# Designing a minibinder against a GatB/YqeY domain-containing protein

How does a small protein grip a helical surface where oily methionines lie among positively charged lysines and arginines? Covering nonpolar groups is generally favorable, but taking water away from a charge is costly unless a partner replaces it. This site on a GatB/YqeY domain-containing protein poses both challenges at once.

Target sequence: MSLQEQLMDEMKTAMKAKDLVRLNIIRLIRSEVKNFEIDHGLADDPTVEKLIKKMLNQQLDALEDFKKAGREDLINEAEAEIKVLKSYLPEQVSDQELEKFIQEFVNKSDLKDFGPLMGKITKELAAKADGSRVATMLKKVLAN

Starting minibinder: MMTKEEAERLIEERIRAFGRRQKRRRRREPFDEAELDRAFEDFLIELLMELMERDPDVLDRVDFGWADRLVEEVREEL

Co-folded model of the target and the binder:
Amino acid sequence: MSLQEQLMDEMKTAMKAKDLVRLNIIRLIRSEVKNFEIDHGLADDPTVEKLIKKMLNQQLDALEDFKKAGREDLINEAEAEIKVLKSYLPEQVSDQELEKFIQEFVNKSDLKDFGPLMGKITKELAAKADGSRVATMLKKVLAN
Amino acid sequence: MMTKEEAERLIEERIRAFGRRQKRRRRREPFDEAELDRAFEDFLIELLMELMERDPDVLDRVDFGWADRLVEEVREEL
């Protein structure tokens, strides 16, 4: 079953369950896929995953802004949406696993600067951790 | 309780009527293909949820893939 077929099946389930958060996220994913397909043709599963990851990164960035503004209503909404988006992506490393990996990478590396380290760490982790998570954790590690 | 055939006939009737309304609307105000596609999807989802209110099991009888293809066909005819 393709990821697009899975999303269609889960849209039906979300309607029956009146799970409006999941329903709205699936509708946004389908909209992004359709926009991509206008210019590029049929989107395969890796492409759909890439689009979902882009949406996830945007929501993670928005969450950080909402936290700075103290908007609890927007924080709660973004967290619920992030949870749904993550459910369609490969399993991600935990924050504890990510911090351990980055700390060990920094300890073994001759590199000291954020930019070069970020590039290499992101390449090593591939799809297992979002770039925003990596950046945040790397900043934390380098500040210690 | 609607049969599969009754539900599908109602869905097709409603989607085609919506398409005719969008065709008339386009003559008065322009909107792009993405807006039109979104409008059709919104209409379909609202229609299916309305039918579910009247018959909670209707989505077990109606093929969502068929409905999605019907929406695409009607939109492409505009």
């Amino acid at each position: 079953m393709s990821l697009q077929e899975q999303l269609m099946d889960e849209m039906k389930t979300a309607m029956k369950a009146k799970d409006l958060v999941r329903l709205n996220i699936i509708r946004l994913i389908r909209s992004e896929v359709k926009n991509f397909e206008i210019d590029h043709g049929l989107a395969d599963d890796p492409t759909v995953e890439k689009l979902i990851k882009k949406m996830l990164n945007q929501q993670l960035d928005a969450l950080e802004d909402f936290k700075k503004a103290g908007r609890e209503d927007l924080i709660n909404e973004a967290e619920a949406e992030i949870k749904v988006l993550k459910s369609y992506l490969p399993e991600q490393v935990s924050d504890q696993e990510l911090e351990k990996f980055i700390q060990e990478f920094v300890n073994k590396s001759d590199l000291k600067d954020f930019g070069p380290l970020m590039g290499k760490i992101t390449k090593e982790l591939a799809a297992k951790a979002d770039g925003s998570r990596v950046a945040t954790m790397l900043k934390k590690v380098l500040a210690n | 309780m609607m049969t599969k055939e009754e539900a599908e006939r109602l869905i097709e009737e409603r989607i085609r009527a919506f398409g005719r309304r969008q065709k008339r609307r386009r003559r008065r105000e322009p909107f792009d293909e993405a807006e039109l596609d979104r409008a059709f999807e919104d209409f379909l989802i609202e229609l299916l949820m309305e039918l579910m209110e009247r018959d909670p099991d209707v989505l077990d009888r109606v093929d969502f893939g068929w409905a999605d293809r019907l929406v695409e066909e009607v939109r492409e005819e505009l």

All structures and binding outcomes here are computed, and none is measured. Each round mutates the baseline, the best binder so far, and is compared with it.

## Round 1: R to G at position 28, V to I at position 62

Problem: What follows from removing a side chain in helix 1 and enlarging one in a loop?

Solution: Predicted binding is essentially unchanged. Neither position has a lasting contact with the target before or after, which probably explains the indifference. The starting design remains the baseline.

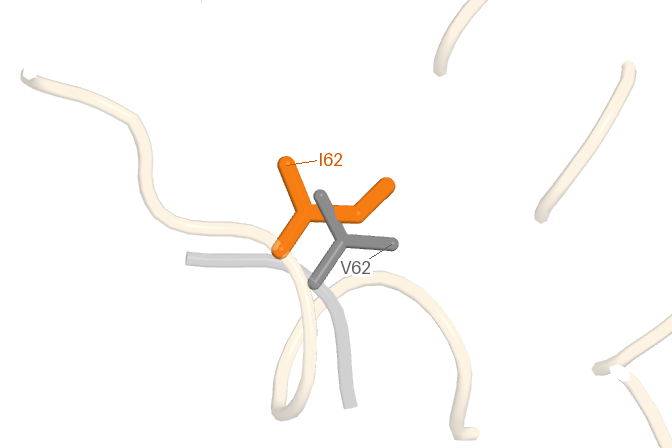
V to I at position 62, old side chain gray and new orange, with no target residue (blue in other close-ups) near enough to draw. The close-ups each come from a single predicted structure, whose polar contacts are dashed; only those that persist from model to model count as bonds in the text.

## Round 2: R to D at position 38

Problem: What does reversing this charge on helix 2 do?

Solution: Predicted binding is greatly reduced. The arginine only grazes target R27, and with aspartate the binder has no reliable placement. An acid might seem a natural partner for R27, so the contacts do not explain the loss. Arginine stays.

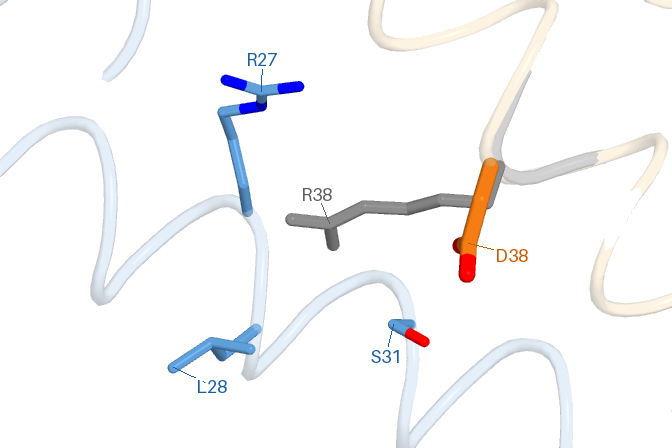
R to D at position 38, overlaid on the earlier pose, with target R27, L28 and S31.

## Round 3: R to F at position 38

Problem: How does an aromatic ring fare at the same position?

Solution: It leaves predicted binding about the same. Phenylalanine rests against target R27 and makes a backbone hydrogen bond with it. Binder I45 gains contact with target L23, while binder E53 loses its salt bridge to target K18. These changes may cancel, and the mutation is not kept.

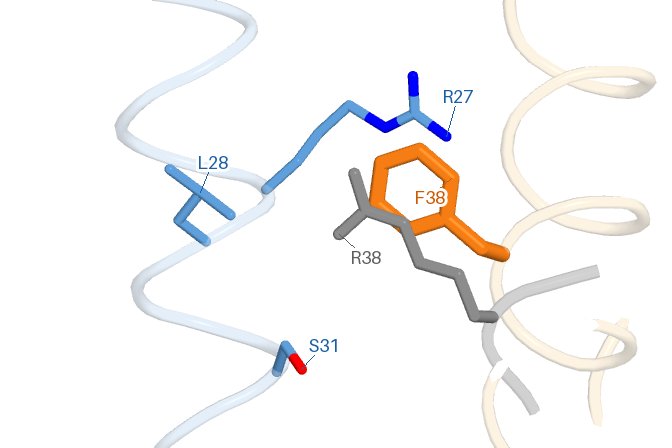
R to F at position 38, with target R27, L28 and S31.

## Round 4: E to V at position 41, E to Y at position 53, D to W at position 60

Problem: What if three acids on helices 2 and 3 become uncharged?

Solution: Predicted binding is sharply reduced. The acids pair with target R30, K18 and K16, respectively, and the variant finds no dependable pose. None of the replacements can form a salt bridge, a plausible cause, though their separate effects are unknown. All are discarded.

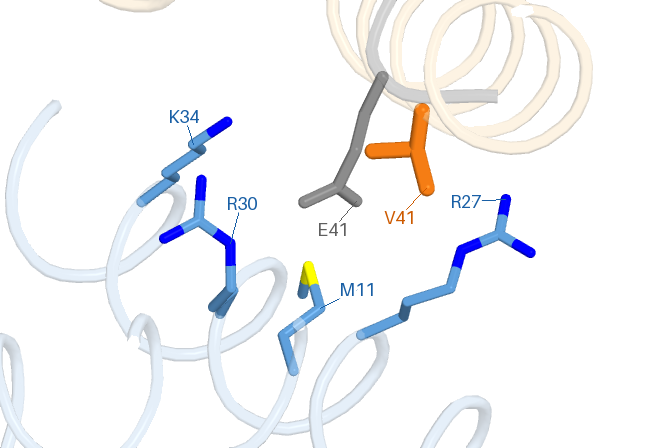
E to V at position 41, overlaid on the earlier pose, with target M11, R27, R30 and K34.

## Round 5: M to F at position 49

Problem: What happens when a ring replaces a flexible chain on helix 2?

Solution: Predicted binding is improved. Methionine lies against target M15, whereas phenylalanine reaches both M15 and L23. The broad ring probably covers this nonpolar patch more fully, even though binder I45 loses contact with target M11. F49 enters the baseline.

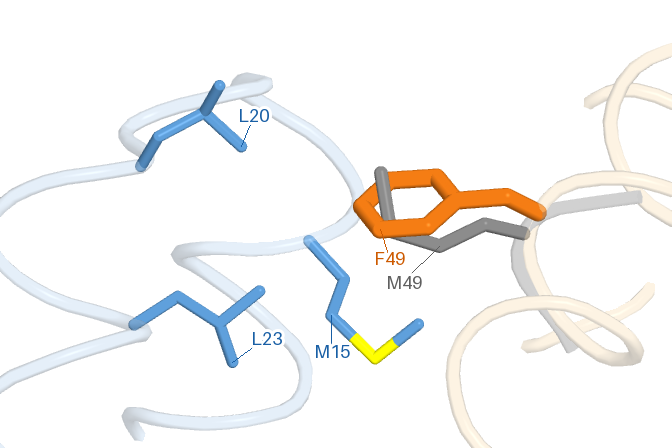
M to F at position 49, with target M15, L20 and L23.

## Round 6: F to L at position 49

Problem: How does a smaller nonpolar side chain compare here?

Solution: With leucine, predicted binding is greatly reduced. The ring that spans target M15 and L23 is gone, and the binder cannot be placed reliably. Since methionine is tolerated, reach or shape seems to matter beyond oiliness alone. F49 stays.

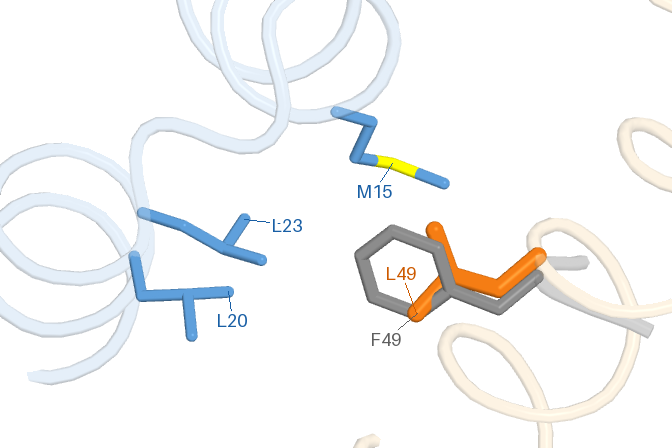
F to L at position 49, with target M15, L20 and L23.

## Round 7: F to I at position 49, D to M at position 60

Problem: What about isoleucine here, together with methionine on helix 3?

Solution: Predicted binding is again far lower, and the pose is uncertain. Isoleucine may be too short to span target M15 and L23, and methionine cannot reproduce the aspartate's salt bridge to target K16. Either could be responsible, and neither is kept.

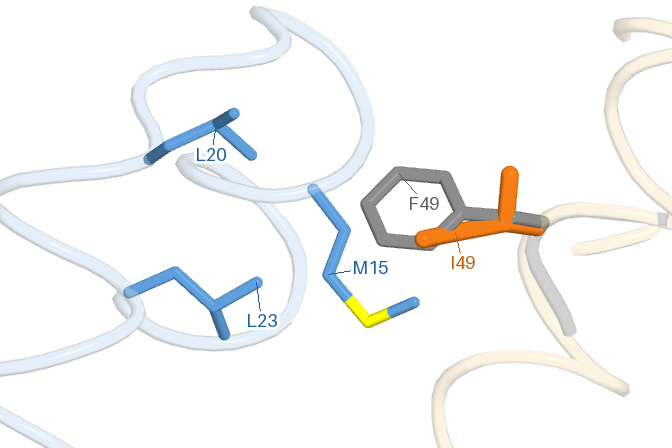
F to I at position 49, overlaid on the earlier pose, with target M15, L20 and L23.

## Round 8: E to I at position 41, M to Q at position 52

Problem: What if one helix 2 position turns nonpolar while another turns polar?

Solution: The pair improves predicted binding. Binder E41 forms salt bridges with target R27 and R30, while isoleucine instead leans on R30, whose side chain offers carbon surface as well as charge. Position 52 trades packing against target M15 for a hydrogen bond to its backbone.

Nearby, binder D37 shifts its salt bridge from target K34 to R30, and binder E72 pairs with K34, perhaps making up for the lost acid. Binder I45 loses contact with target M15. Neither mutation can be credited alone, and both join the baseline.

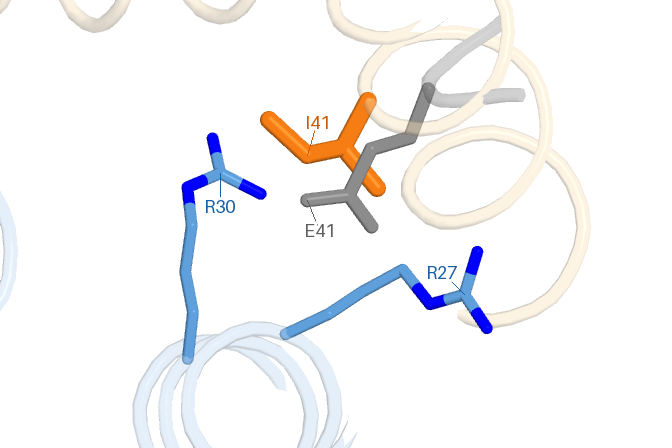
E to I at position 41, with target R27 and R30.

## Round 9: D to E at position 37, D to T at position 42, L to D at position 59

Problem: What comes of rearranging the acids on helices 2 and 3?

Solution: Predicted binding is heavily reduced, with no trustworthy pose. In the baseline, binder D37 and D42 pair with target R30 and R27, while binder L59 lies against target M15 and K16 and makes a backbone hydrogen bond to K12. Removing a salt bridge or putting a charge beside methionine could each be costly. The baseline stands.

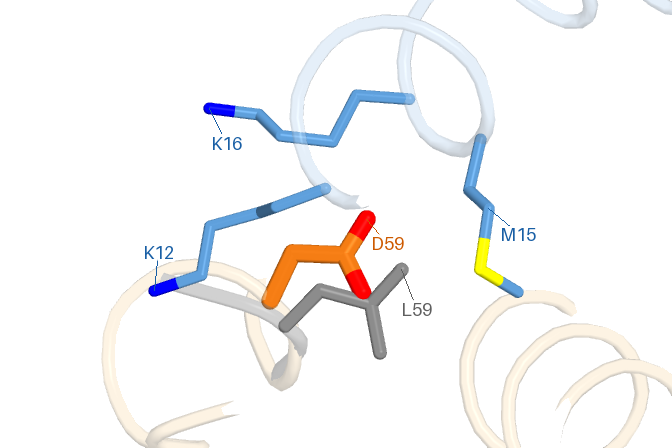
L to D at position 59, overlaid on the earlier pose, with target K12, M15 and K16.

## Round 10: G to A at position 19

Problem: What does an added methyl group on helix 1 do?

Solution: Predicted binding is effectively unchanged. Alanine generally favors helices, but neither residue steadily touches the target. Elsewhere, binder R38 comes near the like-charged target R27 without an evident net penalty. Glycine stays.

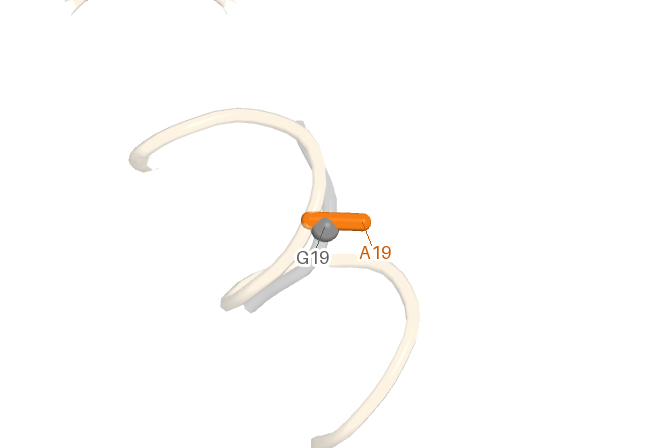
G to A at position 19, with no target residue near enough to draw.

## Round 11: L to D at position 48, F to L at position 49

Problem: How does the design respond when these helix 2 neighbors change together?

Solution: Predicted binding is greatly reduced. Both original residues cover target M15, and the variant has no convincing placement. A carboxylate probably suits that surface poorly, but leucine at 49 is already damaging alone in round 6, so the aspartate's share is unknown. Both are dropped.

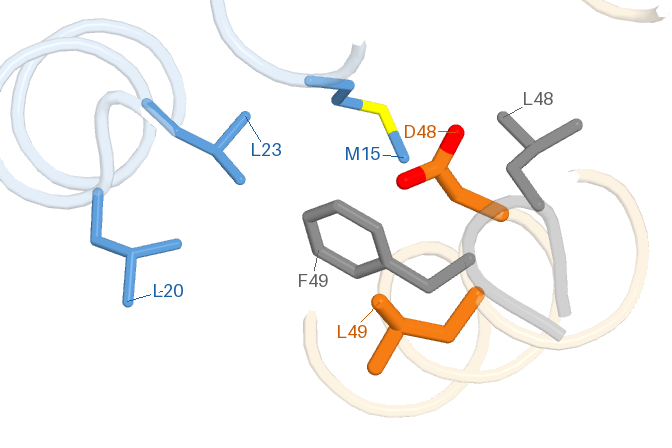
L to D at position 48 and F to L at position 49, overlaid on the earlier pose, with target M15, L20 and L23.

## Round 12: E to Q at position 33, V to T at position 71

Problem: What do two swaps of similar size on helices 2 and 4 bring?

Solution: Predicted binding is reduced. Binder E33 rests on target I38, and binder V71 brushes target R30. Neither replacement holds a contact, and the binder sits differently, suggesting that charge or polarity matters at one or both positions. The baseline is retained.

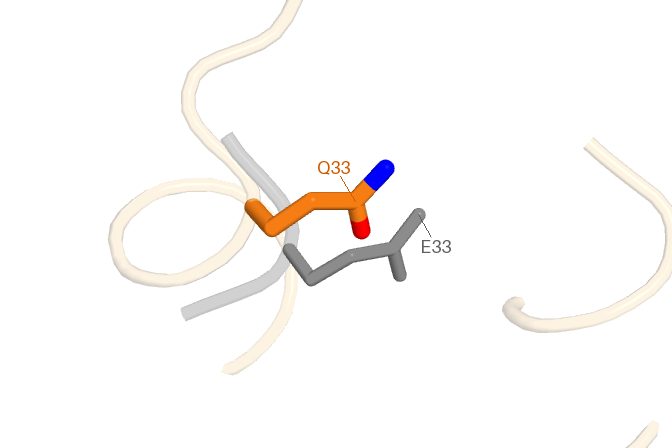
E to Q at position 33, the old binder overlaid on the new pose, with no target residue near enough to draw.

## Round 13: F to H at position 49, F to L at position 64

Problem: What if the phenylalanines at these positions on helices 2 and 4 are both replaced?

Solution: Predicted binding is sharply reduced, and no reliable pose emerges. Binder F49 covers target M15 and L23, and binder F64 nestles among target M8, M11, K12 and M15. Histidine is more polar and leucine smaller, so either may weaken this packing. Both phenylalanines stay.

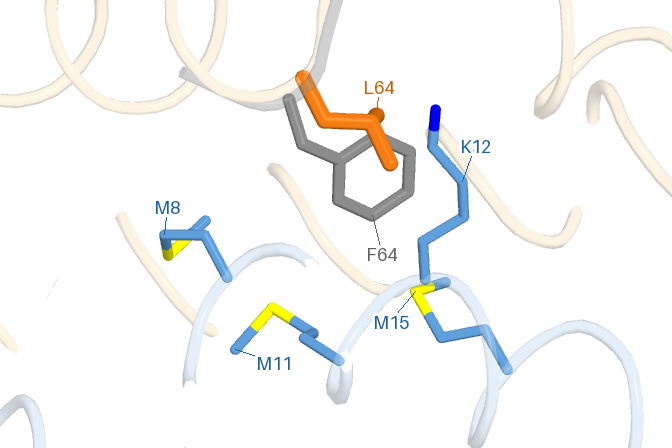
F to L at position 64, overlaid on the earlier pose, with target M8, M11, K12 and M15.

## Round 14: E to V at position 33, F to R at position 49, F to W at position 64

Problem: How do arginine and tryptophan fare there, alongside a valine on helix 2?

Solution: Together they greatly reduce predicted binding and leave the pose unresolved. Arginine brings charge to the position facing target M15 and L23, tryptophan may crowd the target's methionines, and valine may miss target I38. These possibilities cannot be separated, and nothing carries forward.

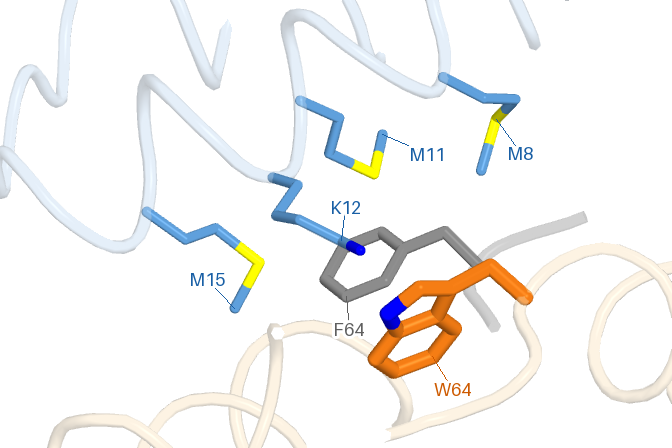
F to W at position 64, overlaid on the earlier pose, with target M8, M11, K12 and M15.

## Round 15: R to E at position 24, D to A at position 37, G to N at position 65

Problem: What results from a charge reversal on helix 1, a smaller residue on helix 2 and an amide on helix 4?

Solution: Predicted binding is improved. Position 24 makes no steady contact either way. Position 37 gives up its salt bridge to target R30 and its packing on K34, and now just skims K34 and I38. Unlike glycine, binder N65 lightly touches target E5, M8 and D9.

The benefit may be indirect, as binder I41 gains packing on target S31 and binder D68 gains a salt bridge to target K34. All three mutations enter the baseline, their individual contributions unknown.

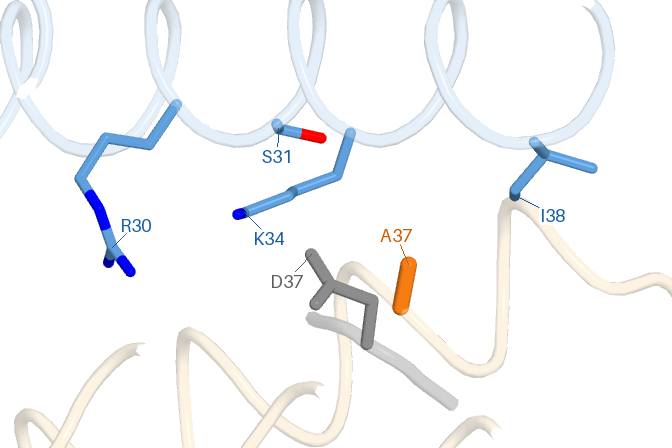
D to A at position 37, with target R30, S31, K34 and I38.

## Round 16: A to W at position 37

Problem: What happens when this alanine becomes a large aromatic residue?

Solution: Predicted binding is greatly reduced. Tryptophan packs against target K34, which alanine only skims, so the contacts alone do not explain the result. Its bulk may hinder the seating of helix 2. Alanine stays.

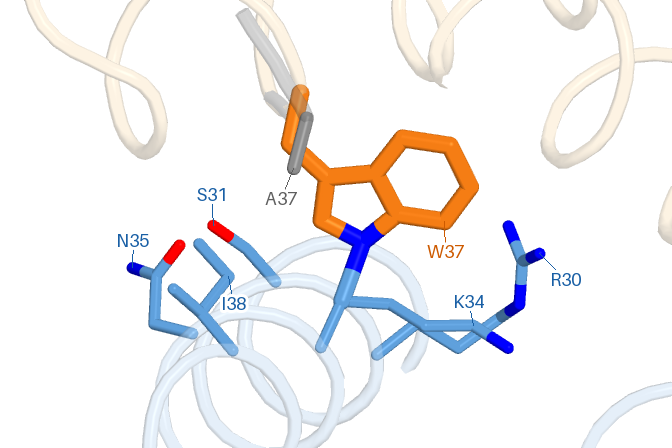
A to W at position 37, with target R30, S31, K34, N35 and I38.

## Round 17: D to E at position 68

Problem: What does lengthening a helix 4 acid by one carbon do?

Solution: It sharply reduces predicted binding. Glutamate keeps the contact with target M8 and the salt bridge to R30, but loses the bridge to K34. Binder I41 also parts from target R30 and S31, and binder V62 loses a backbone hydrogen bond to target K12. The extra length probably disturbs the wider fit, and aspartate stays.

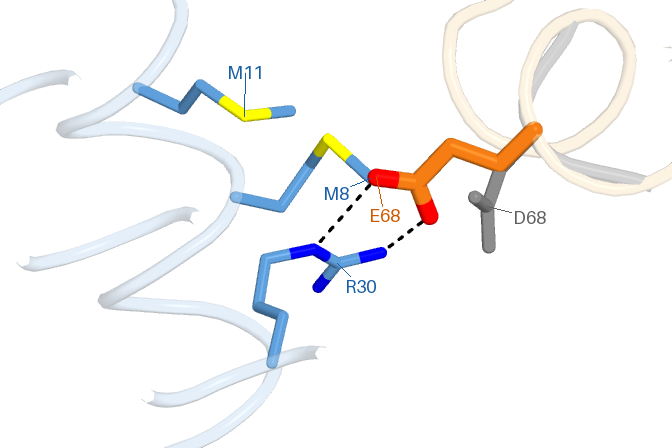
D to E at position 68, the old binder overlaid on the new pose, with target M8, M11 and R30.

## What this target wants from a binder

The best design is the baseline from round 15, with predicted binding greatly improved over the start. It carries E24, A37, I41, F49, Q52 and N65.

Final sequence: MMTKEEAERLIEERIRAFGRRQKERRRREPFDEAELARAFIDFLIELLFELQERDPDVLDRVDFNWADRLVEEVREEL

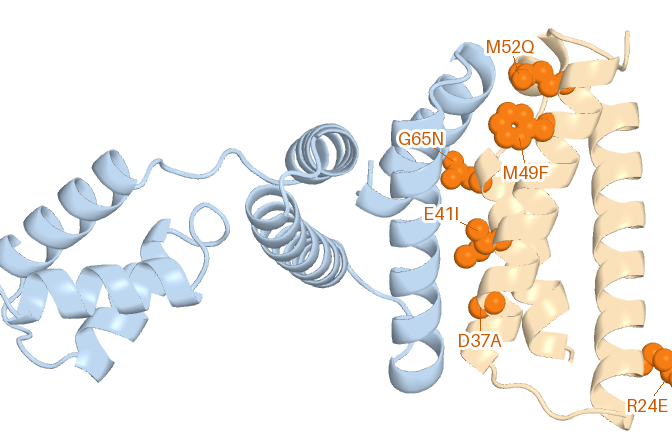
The whole final complex, target pale blue and binder pale orange, with side chains that differ from the start as orange spheres.

The predictions favor a nonpolar cover over target M8, M11, M15 and L23, supplied by binder I45, L48, F49, L59 and F64. Phenylalanine has the clearest support at 49, while the evidence at 48, 59 and 64 comes from combined mutations. Binder Q52 adds a hydrogen bond to the backbone of target M15, and binder L59 and V62 make backbone hydrogen bonds to target K12.

Around this patch, they favor well-placed acids: binder D42 for target R27, D60 for target K16, D68 for target R30 and K34, and E72 for target K34. Not every position near a positive charge needs an acid, since the best design has isoleucine at 41 and alanine at 37. Binder E33 extends the interface to target I38.

The predictions argue against leucine at 49, aspartate at 38, tryptophan at 37 and glutamate at 68. Less directly, they discourage putting charges into the nonpolar cover or removing several salt-bridging acids at once.